The binder covered a largely nonpolar surface on a VOC family protein from Sphingomonadales, made up of β-strand side chains bordered by helices, loops and the target's N-terminal segment. All structures and binding outcomes described here were computed, not measured.

Target sequence: MSSVFGPIRQLGFMSRDIDRSMRHFVDTWGVGPWYVLRNLPVPMRYEGEQTDLVISIAMANCADLQLEIVVQHNDAPSLYRDALAKTPDLHVQHVAIWAEDPAAVEAGAREKGWQSVFETLSPPGRSVFVIHPDAPEVCIEISDRDPFKDAAREAIKQIASTWDGSEPVRDGLPDAPK

Starting binder, a 76-residue minibinder: MILNFAEVLRIINEFYEESLDDPVESEEDVEELFEKWAKENGYPISLEDFDPALKQVFKVFAQYMLVYYRVEKKEE

Predicted structure:
């Protein structure tokens, strides 16, 4: 595999109701458990300007692929808000790769016509979202291998692999795997 | 035969990882490639039978593969 981005690790969904969306995944497809962080203040840069989002994020695993549900609670300009304006129901808004060197991946993607449009301004780690005019339905999140993020990623994946259906929605992040 | 969401998603991801370097010029090309690949690997699935959410997921992967081939592989 020799792509600029590497393998896809996450599907990111936009939603207007995080609890209903988590319940849908659990009840309809048996996907869980979900770990939810609610009402996070997240400063971002969108199209060159700082914007201060308030979002909730839920994460679960479907085998090796992480599923993320995002709800934006405020009207701050963002790629998330624009996606919901186009498609108000639950939908895939981005796919994510997890990069050892996100700046190098971003630079390589820009050389190939991808445009950096949306990025985090606060820890943990860094994420940048790129789009390409020839792929209007694709948004790629280039996310780093920050140790805190990786610990959560692995823990959620491991818990999902042996999940018995109990406690399908859990507040916060799981403990690191043992 | 009906596979659950997790199994179909894993199969789509496997297809993507194994077929990224294959030439494709349209979303239809990716669909044909997937159907051939799935048959060759003995997966009992067809795009026509996908849940709408999985159809959207597949379309996202397909558009990524088209851009990858056009921009990175074909121009190599």
């Amino acid at each position: 595999m020799s792509s600029v981005f590497g393998p896809i690790r996450q599907l990111g969904f936009m939603s207007r109701d995080i609890d209903r969306s988590m319940r849908h995944f659990v009840d309809t497809w048996g996907v869980g458990p979900w770990y939810v962080l609610r009402n996070l203040p997240v400063p971002m840069r969108y199209e060159g300007e700082q914007t201060d989002l308030v979002i909730s994020i839920a994460m679960a695993n479907c085998a090796d692929l992480q599923l993320e549900i995002v709800v934006q609670h405020n009207d701050a300009p963002s790629l998330y808000r624009d996606a919901l304006a186009k498609t108000p129901d639950l939908h895939v808004q981005h796919v994510a790769i997890w990069a050892e060197d996100p700046a190098a991946v971003e630079a390589g993607a820009r050389e190939k016509g991808w445009q950096s449009v949306f990025e985090t301004l606060s820890p943990p780690g860094r994420s940048v979202f790129v789009i390409h005019p020839d792929a209007p339905e694709v948004c790629i999140e280039i996310s780093d291998r920050d140790p805190f993020k990786d610990a959560a990623r692995e823990a959620i994946k491991q818990i999902a692999s042996t999940w018995d259906g109990s406690e399908p929605v859990r507040d916060g992040l799981p403990d690191a795997p043992k | 035969m009906i596979l659950n969401f997790a199994e179909v998603l894993r199969i789509i991801n496997e297809f993507y990882e194994e077929s990224l370097d294959d030439p494709v010029e349209s979303e239809e090309d990716v669909e044909e490639l997937f159907e051939k690949w799935a048959k060759e690997n003995g997966y009992p699935i067809s795009l026509e039978d996908f849940d709408p959410a999985l159809k959207q997921v597949f379309k996202v992967f397909a558009q990524y593969m088209l851009v990858y081939y056009r921009v990175e592989k074909k121009e190599e």

The binder met the target mainly through helices 1 and 3. In each round, a script made replacements in the parent, meaning the best design so far.

## Round 1: Y16K/Q56Y

With Y16K/Q56Y, computed binding went down sharply. In the parent, Y16 in helix 1 rested on target I8, while Q56 in helix 3 lay against target H91 and V92 and hydrogen-bonded to the V92 backbone. The variant could not be placed reliably. A charge beside isoleucine or a ring in place of the bonding amide could each have been responsible.

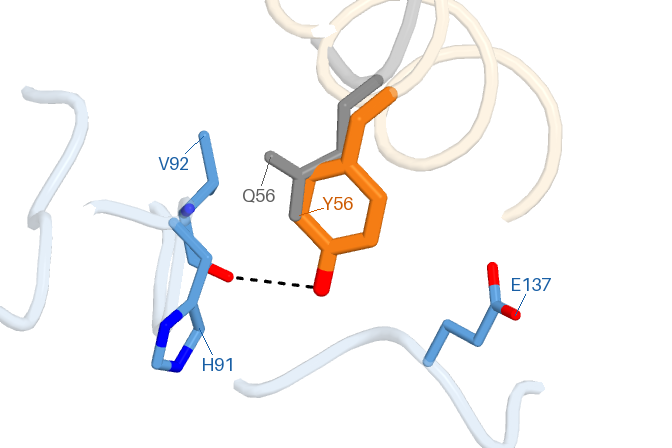
Q56Y is shown with target H91, V92 and E137, with the old side chain gray, the new one orange and target residues blue. Only one of the repeated predictions is pictured each time, with dashes for its possible hydrogen bonds; some don't hold up in repeat predictions, and the text doesn't count them.

## Round 2: F5D/F61D

F5D/F61D left computed binding about the same and was not kept. Binder F5 in helix 1 had contacted target F25 and W29, and binder F61 in helix 3 had covered target I8 and L11. Neither aspartate made a lasting contact, and the binder adopted a different pose. The result therefore did not show that these nonpolar patches accept charge in the original arrangement.

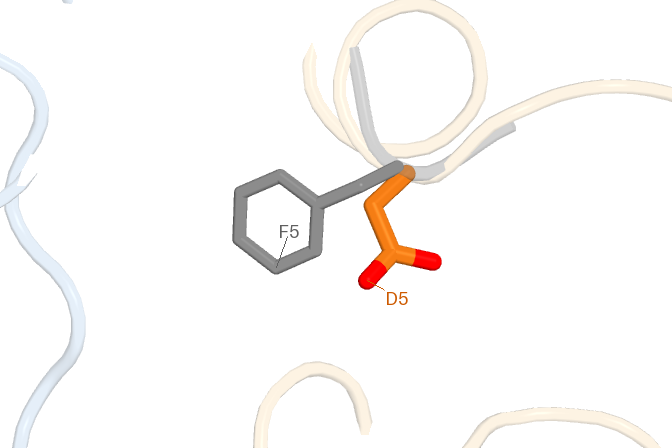
F5D is shown with the old binder laid onto the new pose and no target residue near enough to draw.

## Round 3: K59R/F61W

The calculation strongly disfavored K59R/F61W. These helix 3 positions had faced different surfaces, K59 meeting the target's acidic E137 and F61 its aliphatic I8 and L11. Although the replacements preserved charge and aromatic character, no trustworthy pose emerged. The larger indole may have fitted poorly, but its effect was not isolated.

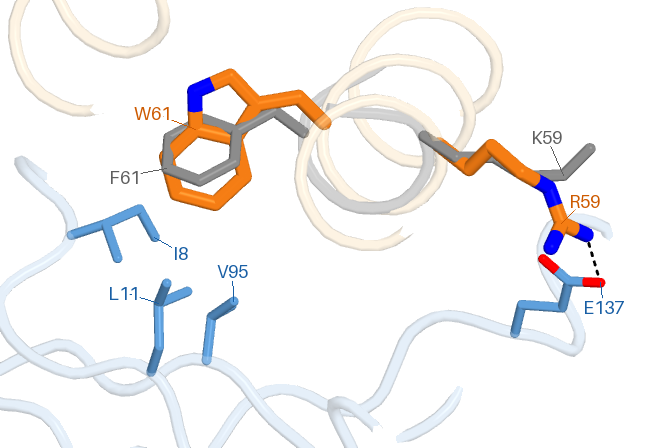
F61W and K59R are shown with target I8, L11, V95 and E137.

## Round 4: Q56V/V60I/F61L

Q56V/V60I/F61L had a large negative predicted effect. The parent's Q56 and V60 both met target V92, and its F61 lay on target I8 and L11. Valine could not supply glutamine's side-chain hydrogen bond, and the other replacements reshaped the nonpolar face of helix 3. Either might have mattered, though the variant's placement was too uncertain to tell.

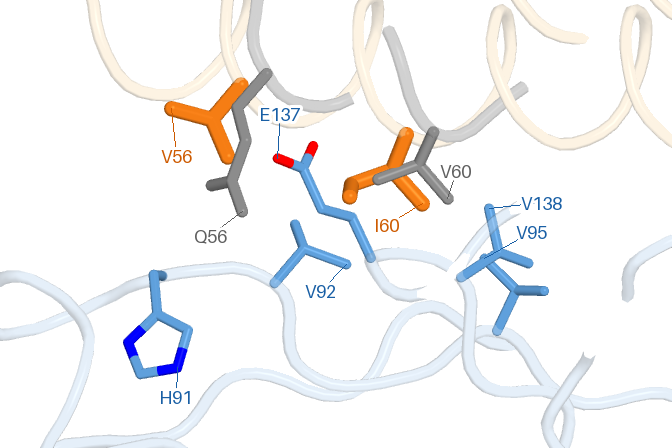
V60I and Q56V are shown with target H91, V92, V95, E137 and V138.

## Round 5: Q56L/K59H

Computed binding went down with Q56L/K59H. Leucine kept none of glutamine's hold on target H91 and V92, and histidine only grazed target E137, where lysine had rested. Binder Q63 also lost its contact and hydrogen bond with E137, and binder V67 left target H132. A new contact between binder E17 and target P7 apparently did not offset this loosening of helix 3.

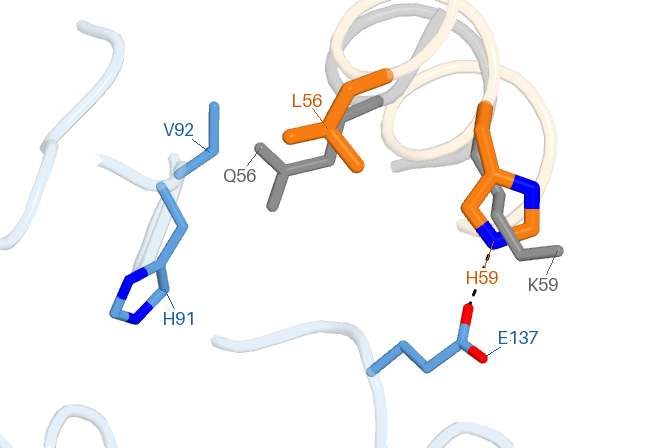
Q56L and K59H are shown with target H91, V92 and E137.

## Round 6: Q56D/K59R/V67P

Q56D/K59R/V67P was disfavored by the calculation. Binder R59 formed a salt bridge with target E137, but the shorter D56 scarcely reached target V92. Binder P67 gave up valine's contacts with target W114, H132, D134 and A135, and proline may also have distorted helix 3. These losses probably outweighed the new charge pair.

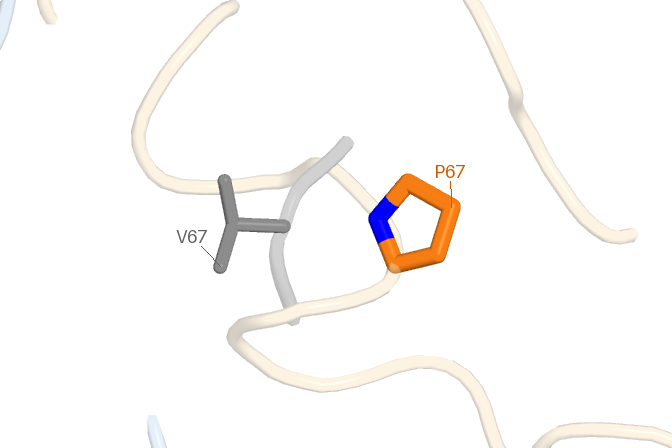
V67P is shown with the old binder superimposed on the new pose and no target residue within drawing range.

## Round 7: V60L/Q63E/V67A

The predicted effect of V60L/Q63E/V67A was negative. In the parent, V60 touched target V92, Q63 bonded to the backbone of target E137, and V67 sat against the patch around target W114. No dependable pose was found for the variant. Repulsion between glutamate and E137, or poor coverage of the patch by alanine, were plausible causes.

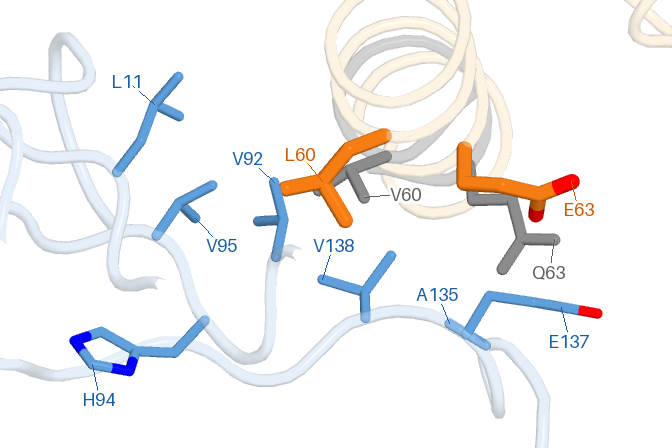
V60L and Q63E are shown with target L11, V92, H94, V95, A135, E137 and V138.

## Round 8: F5Y/D51F/V67M

Computed binding was essentially unchanged by F5Y/D51F/V67M, so the starting design remained the parent. Binder Y5 kept target W29 while exchanging F25 for T28, and binder M67 retained target W114, H132 and A135. In a binder loop, D51 had brushed W29, whereas phenylalanine found no stable partner. Gains elsewhere, including a salt bridge from binder E17 to target R9, may have balanced losses such as that between binder L9 and target L11.

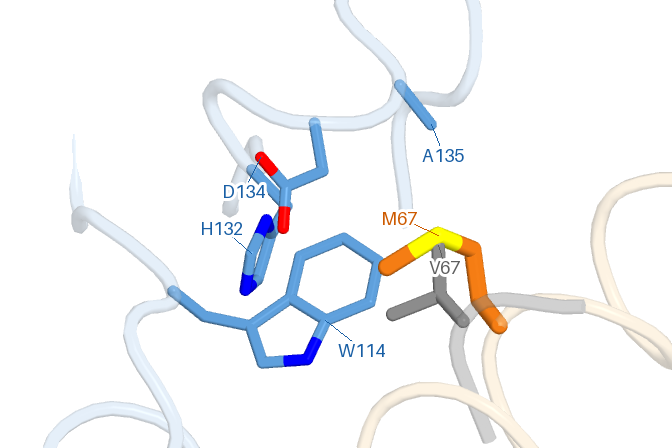
V67M is shown with target W114, H132, D134 and A135.

## Round 9: L9I/Q63V

L9I/Q63V lowered computed binding. In helix 1, L9 had reached the target's strand residues L11, C62, L65 and L67; isoleucine kept C62 and L65 but traded the others for W29. Binder V63 touched target E137 and V138 without glutamine's hydrogen bond, and the bond from binder Q56 to target V92 also disappeared. Poorer strand coverage and lost polar contacts could both have contributed.

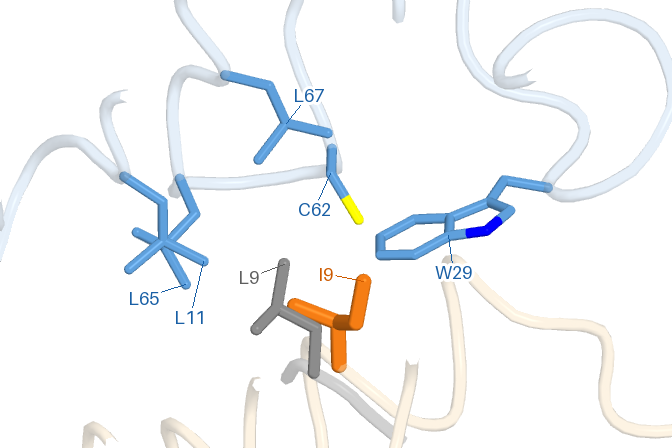
L9I is shown with target L11, W29, C62, L65 and L67.

## Round 10: A53M/Y64F/E72Y

With A53M/Y64F/E72Y, computed binding went up sharply, and the variant became the parent. All three positions lay in helix 3. Where A53 had touched only target W29, the longer, flexible methionine also reached target F13 and L90. Binder F64 kept tyrosine's contacts with target F5, W114 and I140 and added S3 and V138. Binder E72 had only skimmed the surface, but tyrosine settled against target V4 and K112 and hydrogen-bonded to target W114.

Binder Y68 also gained a hydrogen bond to the backbone of target V4. Fuller nonpolar coverage at both ends of the helix was a likely explanation, although no single replacement could be credited.

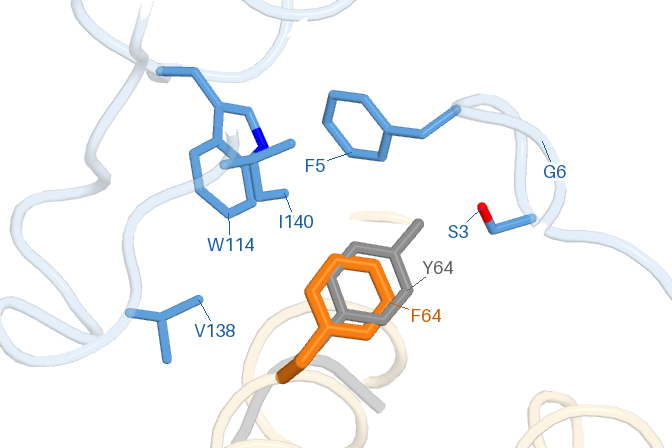
Y64F is shown with target S3, F5, G6, W114, V138 and I140.

## Round 11: Q63N/Y68H

Against the new parent, the calculation disfavored Q63N/Y68H. Binder N63 contacted target E137, which Q63 had only grazed in this parent. Binder Y68 had lain along target S3 and V4 and bonded to the V4 backbone, whereas the smaller histidine touched only target S2. A looser hold on the target's N-terminal segment may have been the cost, though helix 1 contacts shifted too.

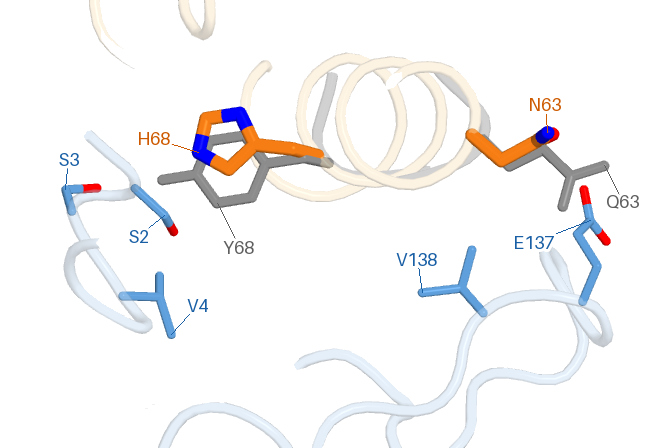
Y68H and Q63N are shown with target S2, S3, V4, E137 and V138.

## Round 12: D51L/V57W

D51L/V57W sent computed binding far down. Binder L51 touched target W29, as the parent's aspartate did, and W57 in helix 3 kept target L11 while adding V92. However, binder M53 lost W29, F61 lost L11, and N13 lost target L65. The bulky indole may have made room for itself by displacing its neighbors.

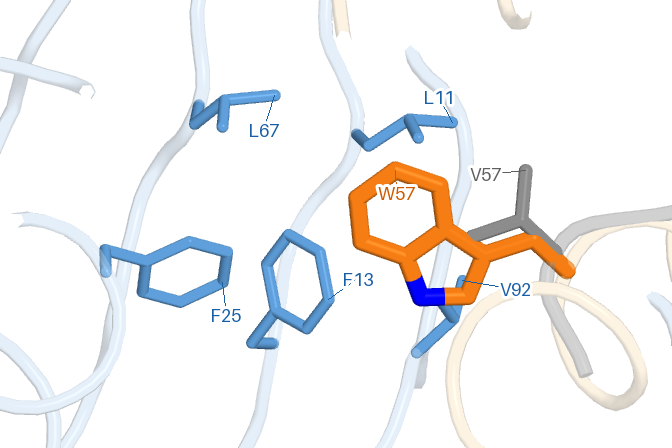
V57W is shown with target L11, F13, F25, L67 and V92.

## Round 13: N13L/F61Y

For N13L/F61Y, the predicted effect was strongly negative. Binder position 13 in helix 1 still met target L65, and position 61 still met target I8 and L11. Elsewhere, binder L20, F64 and Y68 lost touch with target S3. A hydroxyl on a nonpolar patch could have been costly, but the contacts did not explain so large a drop.

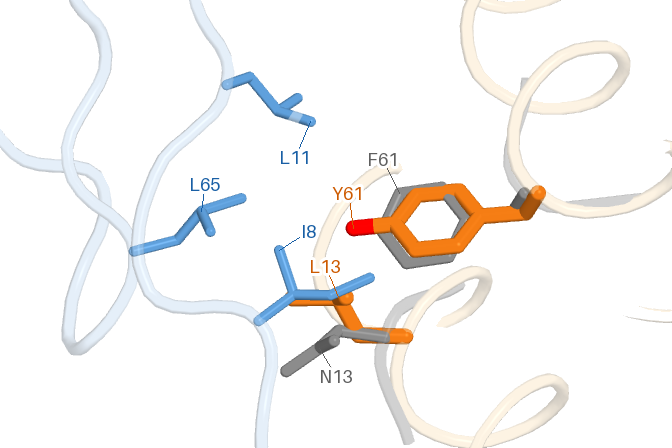
F61Y and N13L are shown with target I8, L11 and L65.

## Round 14: F5Y/L9I/V67R

F5Y/L9I/V67R was heavily disfavored by the calculation. The parent's F5 had contacted target F25, W29 and V31, its L9 target L11, C62 and L65, and its V67 target W114, H132 and A135. The variant had no reliable placement. Because F5Y had appeared in a neutral combination, the altered branching at 9 or the long, charged side chain at 67 seemed likelier causes.

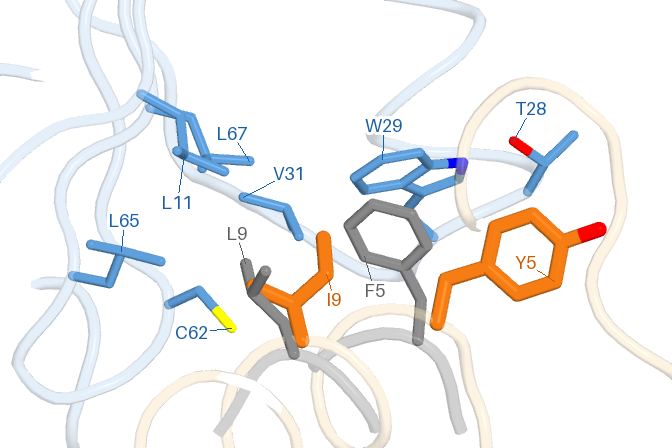
L9I and F5Y are shown with target L11, T28, W29, V31, C62, L65 and L67.

## Round 15: N13A/F64W

Computed binding fell steeply with N13A/F64W. Alanine no longer reached target L65. Binder W64 kept target F5, W114 and I140 but lost S3 and V138, and the bond from binder Y68 to target V4 disappeared. Too little side chain at 13, too much at 64, or both could have accounted for this.

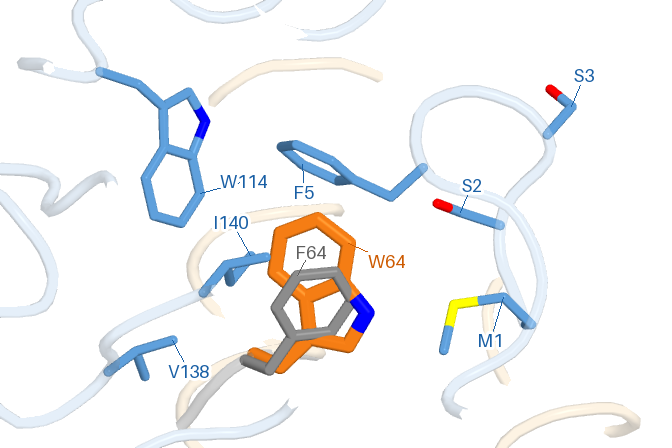
F64W is shown with target M1, S2, S3, F5, W114, V138 and I140.

## Round 16: A6E/Q63N

A6E/Q63N was favored by the calculation and carried forward. In helix 1, A6 had touched target C62; glutamate kept that contact, reached target A63 and hydrogen-bonded to its backbone. Binder N63 replaced glutamine's glancing contacts with a hydrogen bond to target E137. These bonds apparently outweighed some lost nonpolar contacts and the approach of binder E27 to the like-charged E137. Since Q63N had been disfavored alongside Y68H in the same parent, its partner evidently mattered, but neither replacement was tested alone.

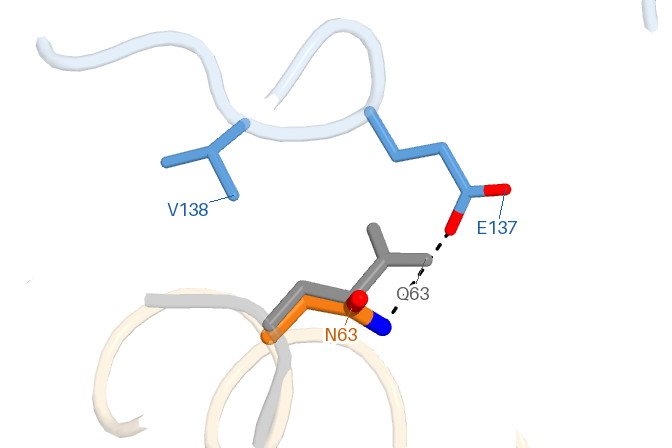
Q63N is shown with target E137 and V138.

## Final design and preferences of the target

The best design combined A53M/Y64F/E72Y with A6E/Q63N. Its computed binding was far above that of the start, and its interface was predicted with confidence.

Final sequence: MILNFEEVLRIINEFYEESLDDPVESEEDVEELFEKWAKENGYPISLEDFDPMLKQVFKVFANFMLVYYRVYKKEE

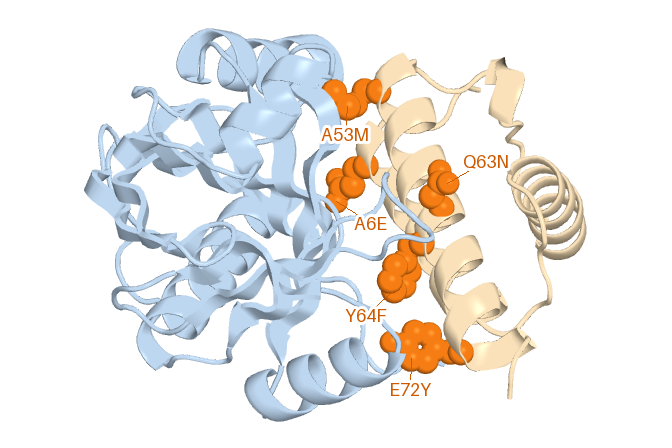
The whole final complex is shown with the target pale blue, the binder pale orange and side chains that differ from the start as orange spheres.

The predictions favored a nonpolar center with closely fitted side chains. On binder helix 1, aromatic F5 covered target W29 and V31, L9 lay on target C62 and L65, and Y16 met target I8. On helix 3, the long M53 reached target F13, W29 and L90, compact V57 and V60 met target L11 and V92, and F61 covered I8 and L11. Further along, binder F64 contacted target F5 and I140, and V67 sat against target W114.

Around this center, the calculation favored hydrogen-bonding side chains: binder E6, Q56 and Y68 to the backbones of target A63, V92 and V4, respectively, binder N63 to target E137, and binder Y72 to target W114.

The predictions went against combinations that replaced binder Q56, N13 or Y68, put tryptophan at 57, 61 or 64, isoleucine at 9, or leucine or tyrosine at 61, or placed proline, alanine or arginine at 67. Because every round changed several residues, these preferences were inferred from combinations rather than established for single positions.